Biochemist: A phenylalanine sits in a loop of our target, the gliding motility lipoprotein GldH from a Cyclobacteriaceae bacterium, just beyond a strand.

The target: MRNLIMFYACMLALSACDETRLYEKNEDFKNRYWLAADQPTFEFDVDDKGTYNLYFTIRNESDYPNSNIYFTYHLTDSAGNTLEKKLTNQFLFDKKTGRPFGSTGLGYVYEHQFSMLENYSFKNPGTYTMRFEQFMRTDTLRGVLSVGLRVEKSQNSN

The starting minibinder: SEEELSDEDEEKIFELMQEFFEQNPDEVYGKEKTKEEVKKIREDLEKYLEENGMNALIYFQPRQ

Predicted starting complex, target first:
């Protein structure tokens, strides 16, 4: 009895050490707006060879004022070297119909996942940092509940 | 009478934004910016858009 419980606990611990698991974190905006000076920053570890997919995630409400979002992403290594930097334009709503593109969440919240980097190789194991900044015309971008980073190992990495 | 950007104007605005960021990479992508630095870069971007023939008010894309 006791040995089976310890074995089961060891199996759970081994599963928890899987380095191919997803990183996914969000920054929630309590007031439901993303300020221009709020630069959500995410640290994640890469400890295995292969390629990774990195996604920008955003949860918006139906009162989001625009069809699109301009944002930048800035990927740096632990020494602060820039690896990737880009201005991106992504559509949350169909420009002509006004229909949302994202998946419906709770309470008319729309969820979006946008590919930023596909099959990306990190030169070294280590800690990396992703920073986001919104570049919409307003300093107070209403109707944004959260933004986040999702990192997953590519299926093509093996 | 509607405040809608043409496809050409939308593409031009995005191209101008990309040009501005490529000309000012340390200011845009550098260390985390203070509130004052954010304000300055946004004002400079709006000025750049206007100087290049885009009224900064017109890159608004309203939802229906």
């Amino acid at each position: 009895m006791r040995n089976l419980i310890m074995f089961y606990a060891c199996m759970l611990a081994l599963s928890a050490c899987d380095e191919t698991r997803l990183y996914e974190k969000n920054e929630d905006f309590k007031n439901r707006y993303w300020l221009a000076a709020d630069q959500p920053t995410f640290e994640f570890d890469v400890d295995d060879k292969g390629t990774y997919n990195l996604y920008f995630t955003i949860r918006n409400e139906s009162d989001y004022p625009n069809s699109n979002i301009y944002f930048t992403y800035h990927l740096t290594d632990s020494a602060g070297n820039t690896l990737e930097k880009k201005l991106t334009n992504q559509f949350l709503f169909d420009k002509k119909t006004g229909r949302p593109f994202g998946s419906t969440g709770l309470g008319y919240v729309y969820e979006h996942q946008f590919s930023m980097l596909e099959n990306y190789s990190f030169k070294n194991p280590g800690t990396y940092t992703m920073r986001f900044e919104q570049f919409m015309r307003t300093d107070t971008l209403r109707g944004v509940l959260s933004v986040g980073l999702r990192v997953e190992k590519s299926q093509n990495s093996n | 009478s509607e405040e809608e950007l043409s496809d050409e104007d939308e593409e031009k605005i995005f191209e101008l934004m990309q040009e501005f960021f490529e000309q000012n990479p340390d200011e845009v992508y550098g260390k985390e910016k203070t509130k004052e630095e954010v304000k300055k870069i946004r004002e400079d971007l709006e000025k750049y858009l206007e100087e290049n023939g885009m009224n900064a008010l017109i890159y608004f894309q309203p939802r229906q």

How do they meet?

Structural biologist: Every structure and binding outcome here is a computed prediction, never an assay result. That phenylalanine is target F135, met by binder F21, V28 and R42. The binder's first helix lies across the target's strands at Y70 and L87, while its third reaches the loop around F135. The starting design is our incumbent until something beats it.

Biochemist: Does the I13M+Y29F+R42Y design bind less well than the incumbent?

Structural biologist: Yes, less well, by prediction. In the third helix, R42 hydrogen-bonds to the target loop's backbone and pairs with target D139; tyrosine keeps only packing. Binder F29 loses hydrogen bonds to target H74 and L87, and M13 remains peripheral. I suspect the arginine, but nothing isolates it.

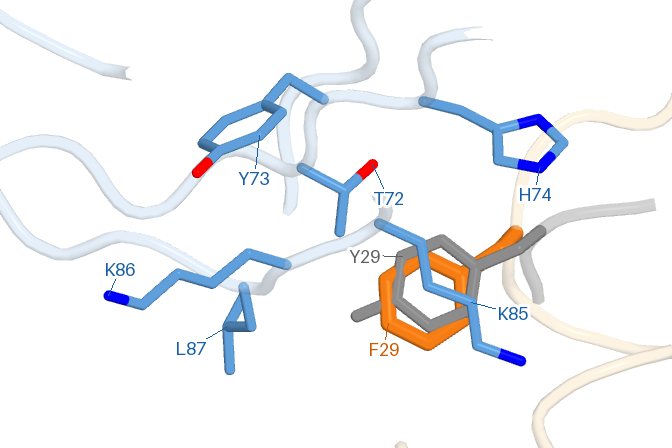
Y29F among target T72, H74, K85, K86 and L87, with the old side chain gray, the new orange and target residues blue. Dashes in these pictures mark polar contacts in a single prediction; the text follows the consensus of the predictions, so the two can differ.

Biochemist: I'm curious whether Y29L+Q61Y holds the target more firmly.

Structural biologist: No, less firmly in the model. Leucine in the second helix retains target T72 and K85 but loses H74, K86 and L87, perhaps lacking a ring's breadth. Y61, in the binder's tail, only grazes target N66.

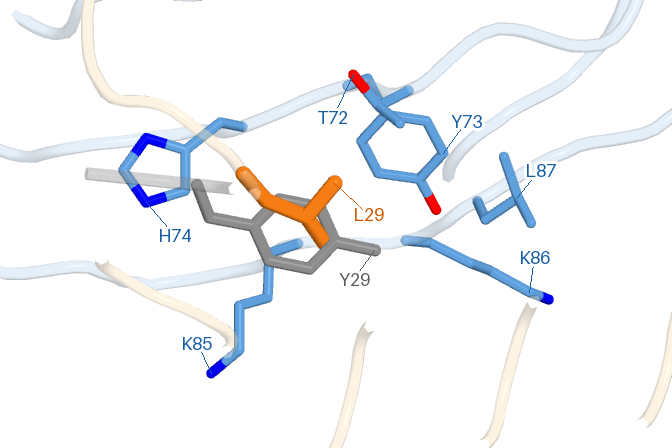
Y29L beside target T72, H74, K85, K86 and L87.

Biochemist: Characterise the effect of F14A+R63F.

Structural biologist: Very unfavourable: predicted binding suffers badly. From the first helix, F14 covers target Y70, L87, T88 and N89, whereas alanine hardly reaches Y70. Binder residue 63 has little contact either way, so the lost ring is the likelier cause.

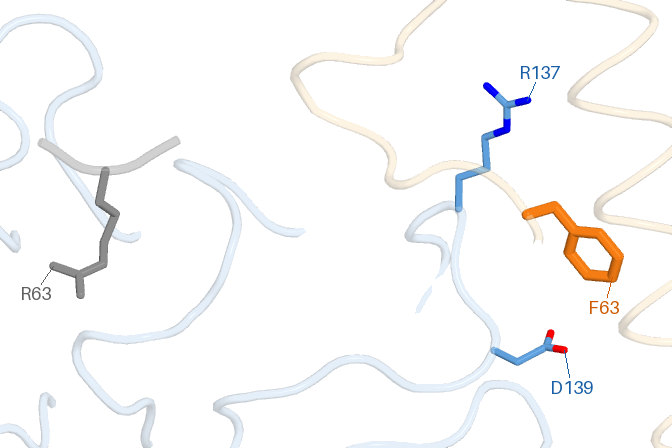
R63F with target R137 and D139, the old binder laid onto the new pose.

Biochemist: Evaluate F14M+P62E against the incumbent.

Structural biologist: It probably underperforms. Methionine keeps much of the ring's packing but misses target T88, suggesting that a flat side chain suits these strands better. Binder E62, like the proline, merely brushes the target.

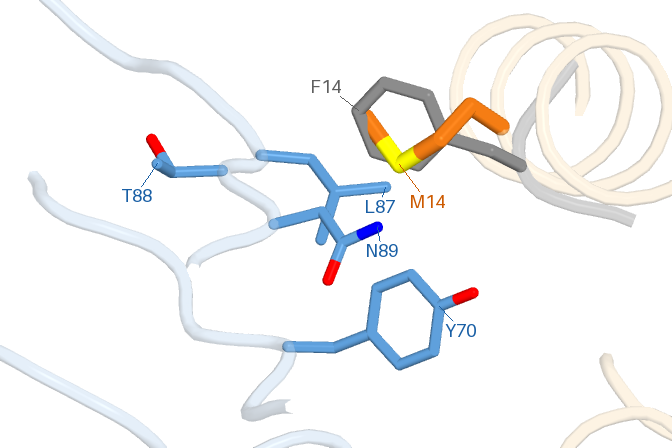
F14M against target Y70, L87, T88 and N89.

Biochemist: Can I order Q18A+Y29F+A56K without worrying about losing binding?

Structural biologist: Yes, predicted binding holds about steady, so the incumbent stays. Binder F29 preserves the tyrosine's packing, K56 gains contact with target R137, and residue 18 stays marginal. The tyrosine's hydroxyl looks dispensable, unless that gain masks a cost.

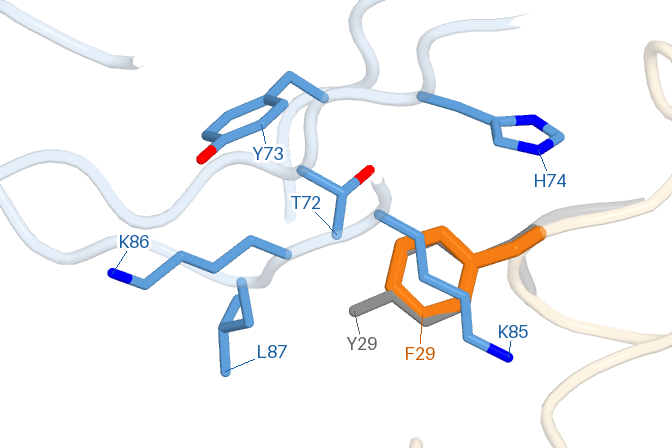
Y29F next to target T72, H74, K85, K86 and L87.

Biochemist: Does M17F+Q64T bind less well?

Structural biologist: Yes, far less well in the prediction. Binder F17 meets target Y70 and L87 just as methionine does, and the last residue makes no lasting contact either way. The contacts don't explain the drop; a rigid ring may fit poorly here.

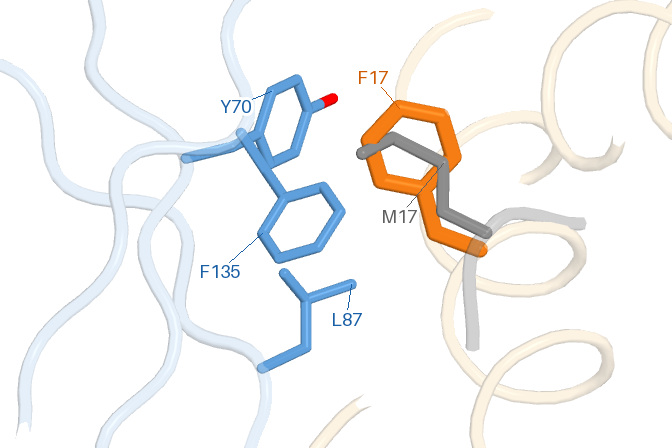
M17F near target Y70, L87 and F135.

Biochemist: Would P62K+R63N grip more firmly?

Structural biologist: No, about as firmly, the model says. These tail residues trade glancing contacts around target P65 for none that persist, so there seems little to lose.

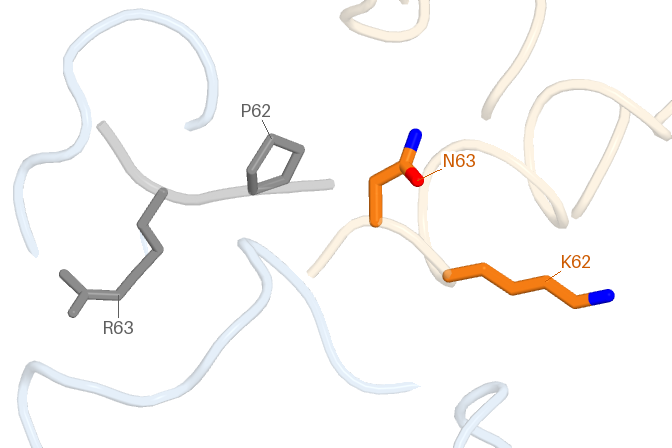
R63N and P62K, the old binder laid onto the new pose, with no target residue close enough to draw.

Biochemist: What is the effect of V28W+Y59F?

Structural biologist: Unfavourable: computed binding suffers. Binder F59 gains packing on target Y70, M136 and R137, where tyrosine has no stable contact. But W28 gives up valine's contact with target F135, and binder F21 leaves target T72. Bulk in the second helix may outweigh the tail's gain.

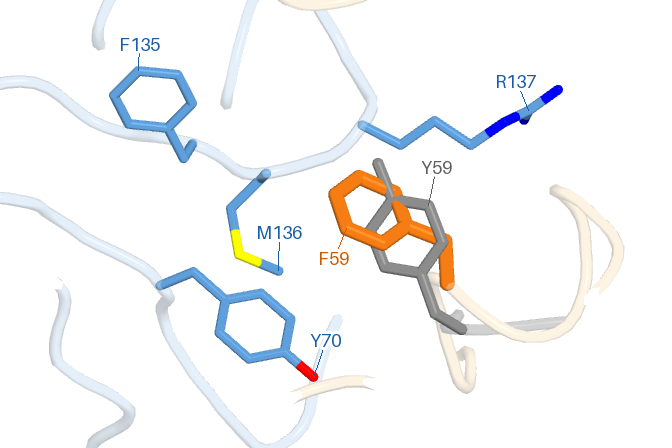
Y59F beside target Y70, F135, M136 and R137.

Biochemist: How does F21S+V28S+R42E compare with the incumbent?

Structural biologist: It is predicted to underperform severely, and the model cannot place it reliably. All three original residues touch target F135. The serines remove hydrophobic surface, and glutamate brings negative charge where arginine pairs with target D139. Any of these could be responsible.

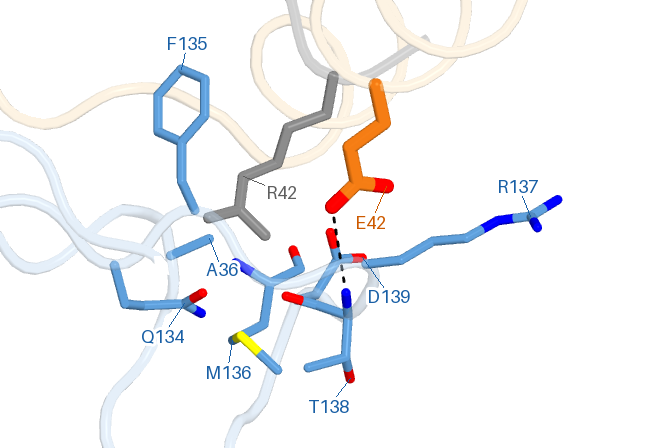
R42E with target A36 and the stretch from Q134 to D139.

Biochemist: Can I safely order M17F+K33E?

Structural biologist: No, binding likely drops steeply, again without a trustworthy pose. Binder K33, in a loop between helices, pairs with target E133, which glutamate should repel. But M17F also features in an earlier heavy loss, so I can't single out the charge.

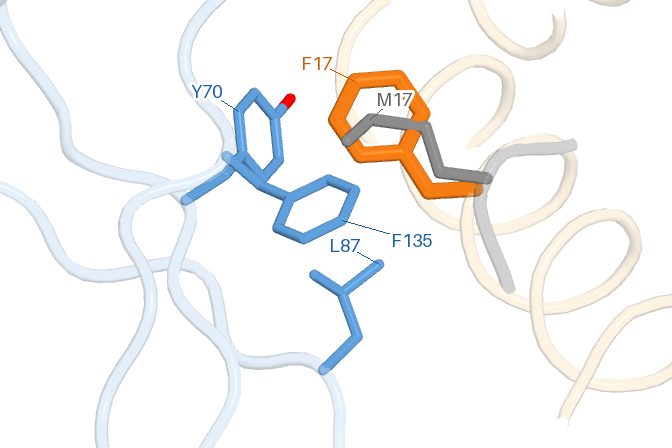
M17F with target Y70, L87 and F135.

Biochemist: Does D7E+F14Y+K33R bind less well?

Structural biologist: Yes, less well, as modelled. Binder Y14 keeps the ring's packing and hydrogen-bonds to target L87's backbone, but binder Y29 loses its own bond there. E7 loses aspartate's salt bridge to target K95, and R33 keeps target E133 while approaching the like-charged R131. Even conservative swaps can disturb polar pairings.

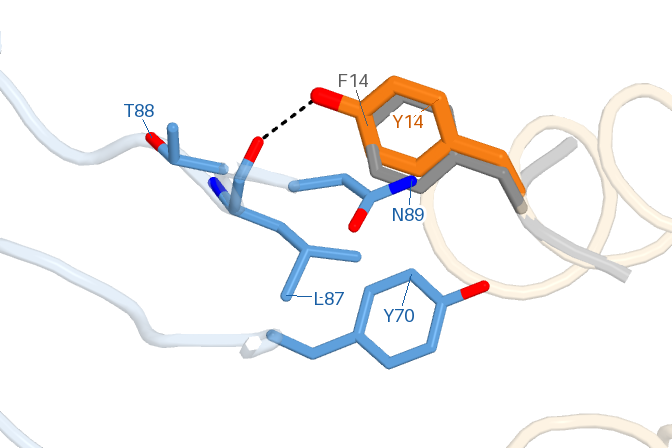
F14Y against target Y70, L87, T88 and N89.

Biochemist: I'd appreciate your insight on whether Y29F+V38R+Y59W binds more firmly.

Structural biologist: Yes, more firmly by prediction, and it becomes the incumbent with all three edits. Binder W59 packs on target Y70, F135, M136 and R137, and its backbone hydrogen-bonds to Y70. In the third helix, R38 keeps valine's contacts with target A36 and A37 and adds a salt bridge to D139. Binder F29 retains most of its packing. Since Y29F also appears in level and weaker designs, I infer that the other two contribute more.

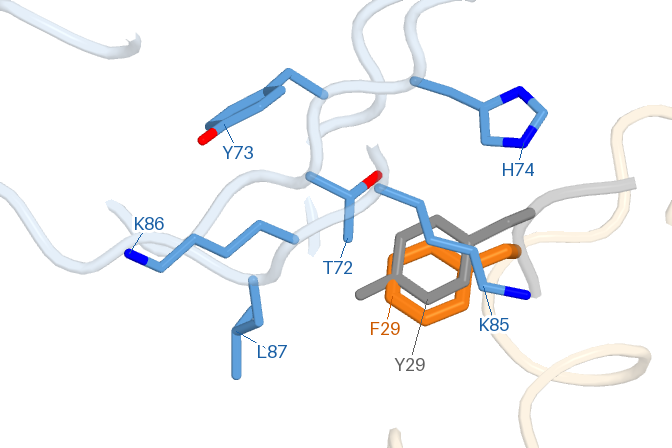
Y29F alongside target T72, H74, K85, K86 and L87.

Biochemist: Characterise F21W+F29E+G30N on that new background.

Structural biologist: Unfavourable: predicted binding falls. Binder E29 forms a salt bridge with target K85 but abandons T72 and K86, so charge may be a poor substitute for the ring. W21 keeps phenylalanine's partners, while N30 loses glycine's faint contacts.

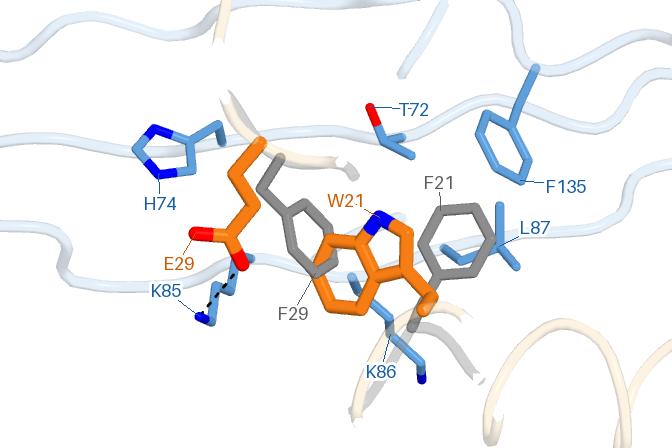
F29E and F21W among target T72, K85, K86, L87 and F135.

Biochemist: Evaluate R38E+Q61R.

Structural biologist: It probably underperforms the incumbent by a wide margin. Binder E38 forfeits the bridge to target D139 and sits near target E133. R61 gains packing but brings its positive charge close to target K95. Both place like charges together, which plausibly explains the loss.

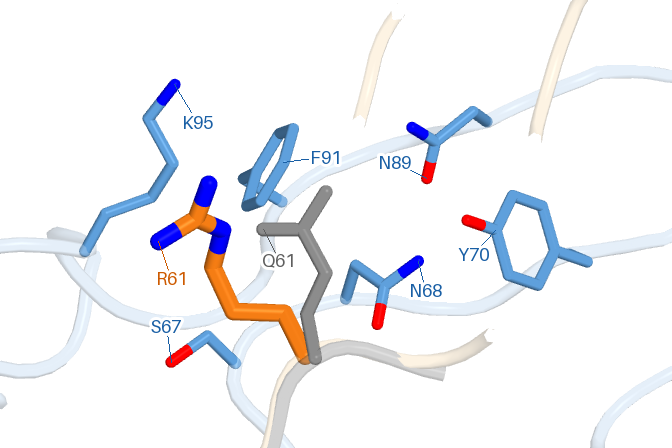
Q61R near target S67, N68, F91 and K95.

Biochemist: Can I order E10Q+F60D without losing binding?

Structural biologist: Yes, binding should improve, so both edits enter the incumbent. Binder F60 only packs against target R137; aspartate keeps that contact, adds a salt bridge and hydrogen-bonds to target N66. In the first helix, Q10 surrenders its bridge to target K95 but still touches F91. The aspartate looks the likelier benefit, though the edits come together.

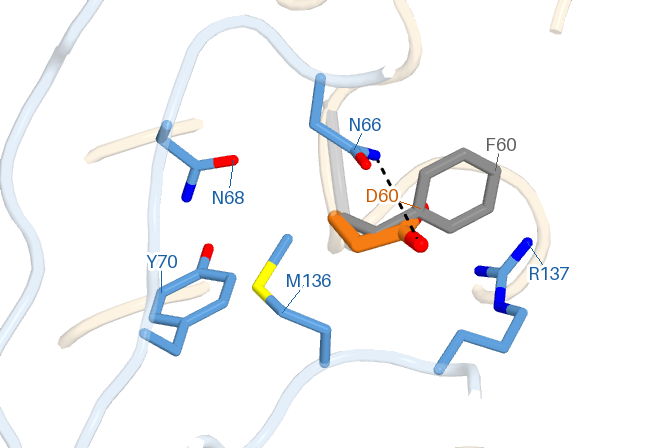
F60D beside target N66, N68, M136 and R137.

Biochemist: Does L5I+F29L+L45Q bind less well than that incumbent?

Structural biologist: Yes, it is predicted to bind far less well. Glutamine in the third helix lets go of target F135, which leucine packs against. Binder I5 loses a backbone hydrogen bond to target K95, and L29 loses one to target R131 despite keeping its packing partners. The damage may be shared.

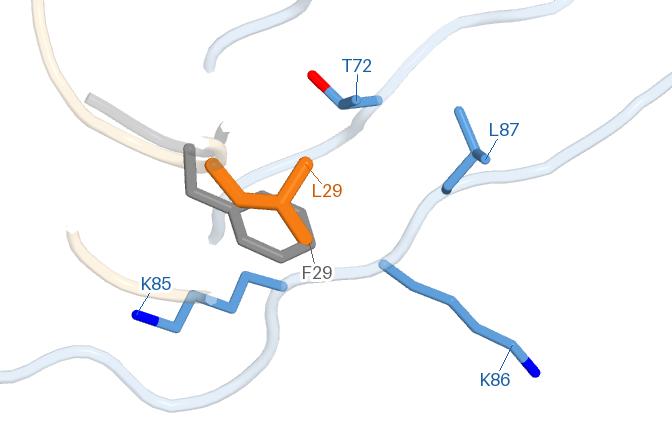
F29L by target T72, K85, K86 and L87.

Biochemist: And does K31T+D60W+R63V hold on more firmly?

Structural biologist: No, less firmly in the model. Binder W60 still packs on target R137 but loses the salt bridge and the hydrogen bonds to target N66. In this incumbent, R63 hydrogen-bonds to the backbones of target S62 and Y64, which valine's side chain cannot do. T31 keeps lysine's contacts, so I suspect the tail edits.

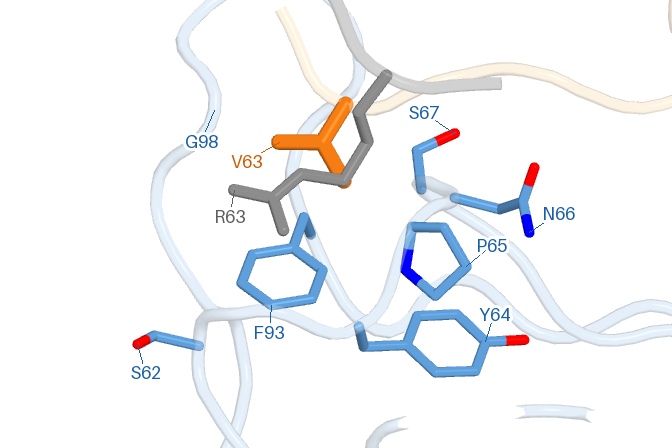
R63V among target S62, Y64, P65, N66, S67 and F93.

Biochemist: Which design is best overall?

Structural biologist: The one carrying E10Q+Y29F+V38R+Y59W+F60D. It is predicted to bind far better than the start, with a confidently modelled interface.

Its sequence: SEEELSDEDQEKIFELMQEFFEQNPDEVFGKEKTKEERKKIREDLEKYLEENGMNALIWDQPRQ

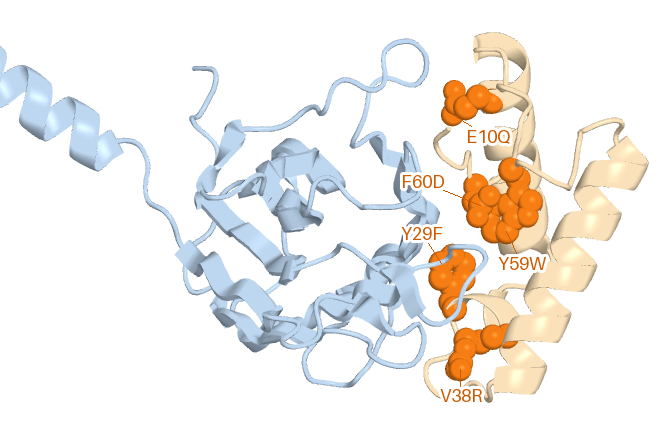
The whole final complex, target pale blue and binder pale orange, with side chains that differ from the start as orange spheres.

Biochemist: So what does this target want from a binder?

Structural biologist: The predictions favour hydrophobic cover ringed by matched charges, though every design mixes edits, so individual preferences are inferred. Over the target's strands at Y70, T72 and L87, they favour binder F14, a flexible M17, F21 and an aromatic ring at 29. Around target F135, they favour binder I41, L45 and a large ring such as W59.

Target D139 suits arginines at binder 38 and 42, target E133 a lysine at 33, target K95 an aspartate at 7, and target R137 and N66 an aspartate at 60. Once the tail lies along the target, binder R63 supplies backbone-directed hydrogen bonds.

The predictions disfavour shrinking the aromatic anchors, phenylalanine at binder 17, tryptophan at 28, and polar replacements at 21 or 45. They also argue against acids at binder 33, 38 or 42, and against arginine at 61, beside the target's K95.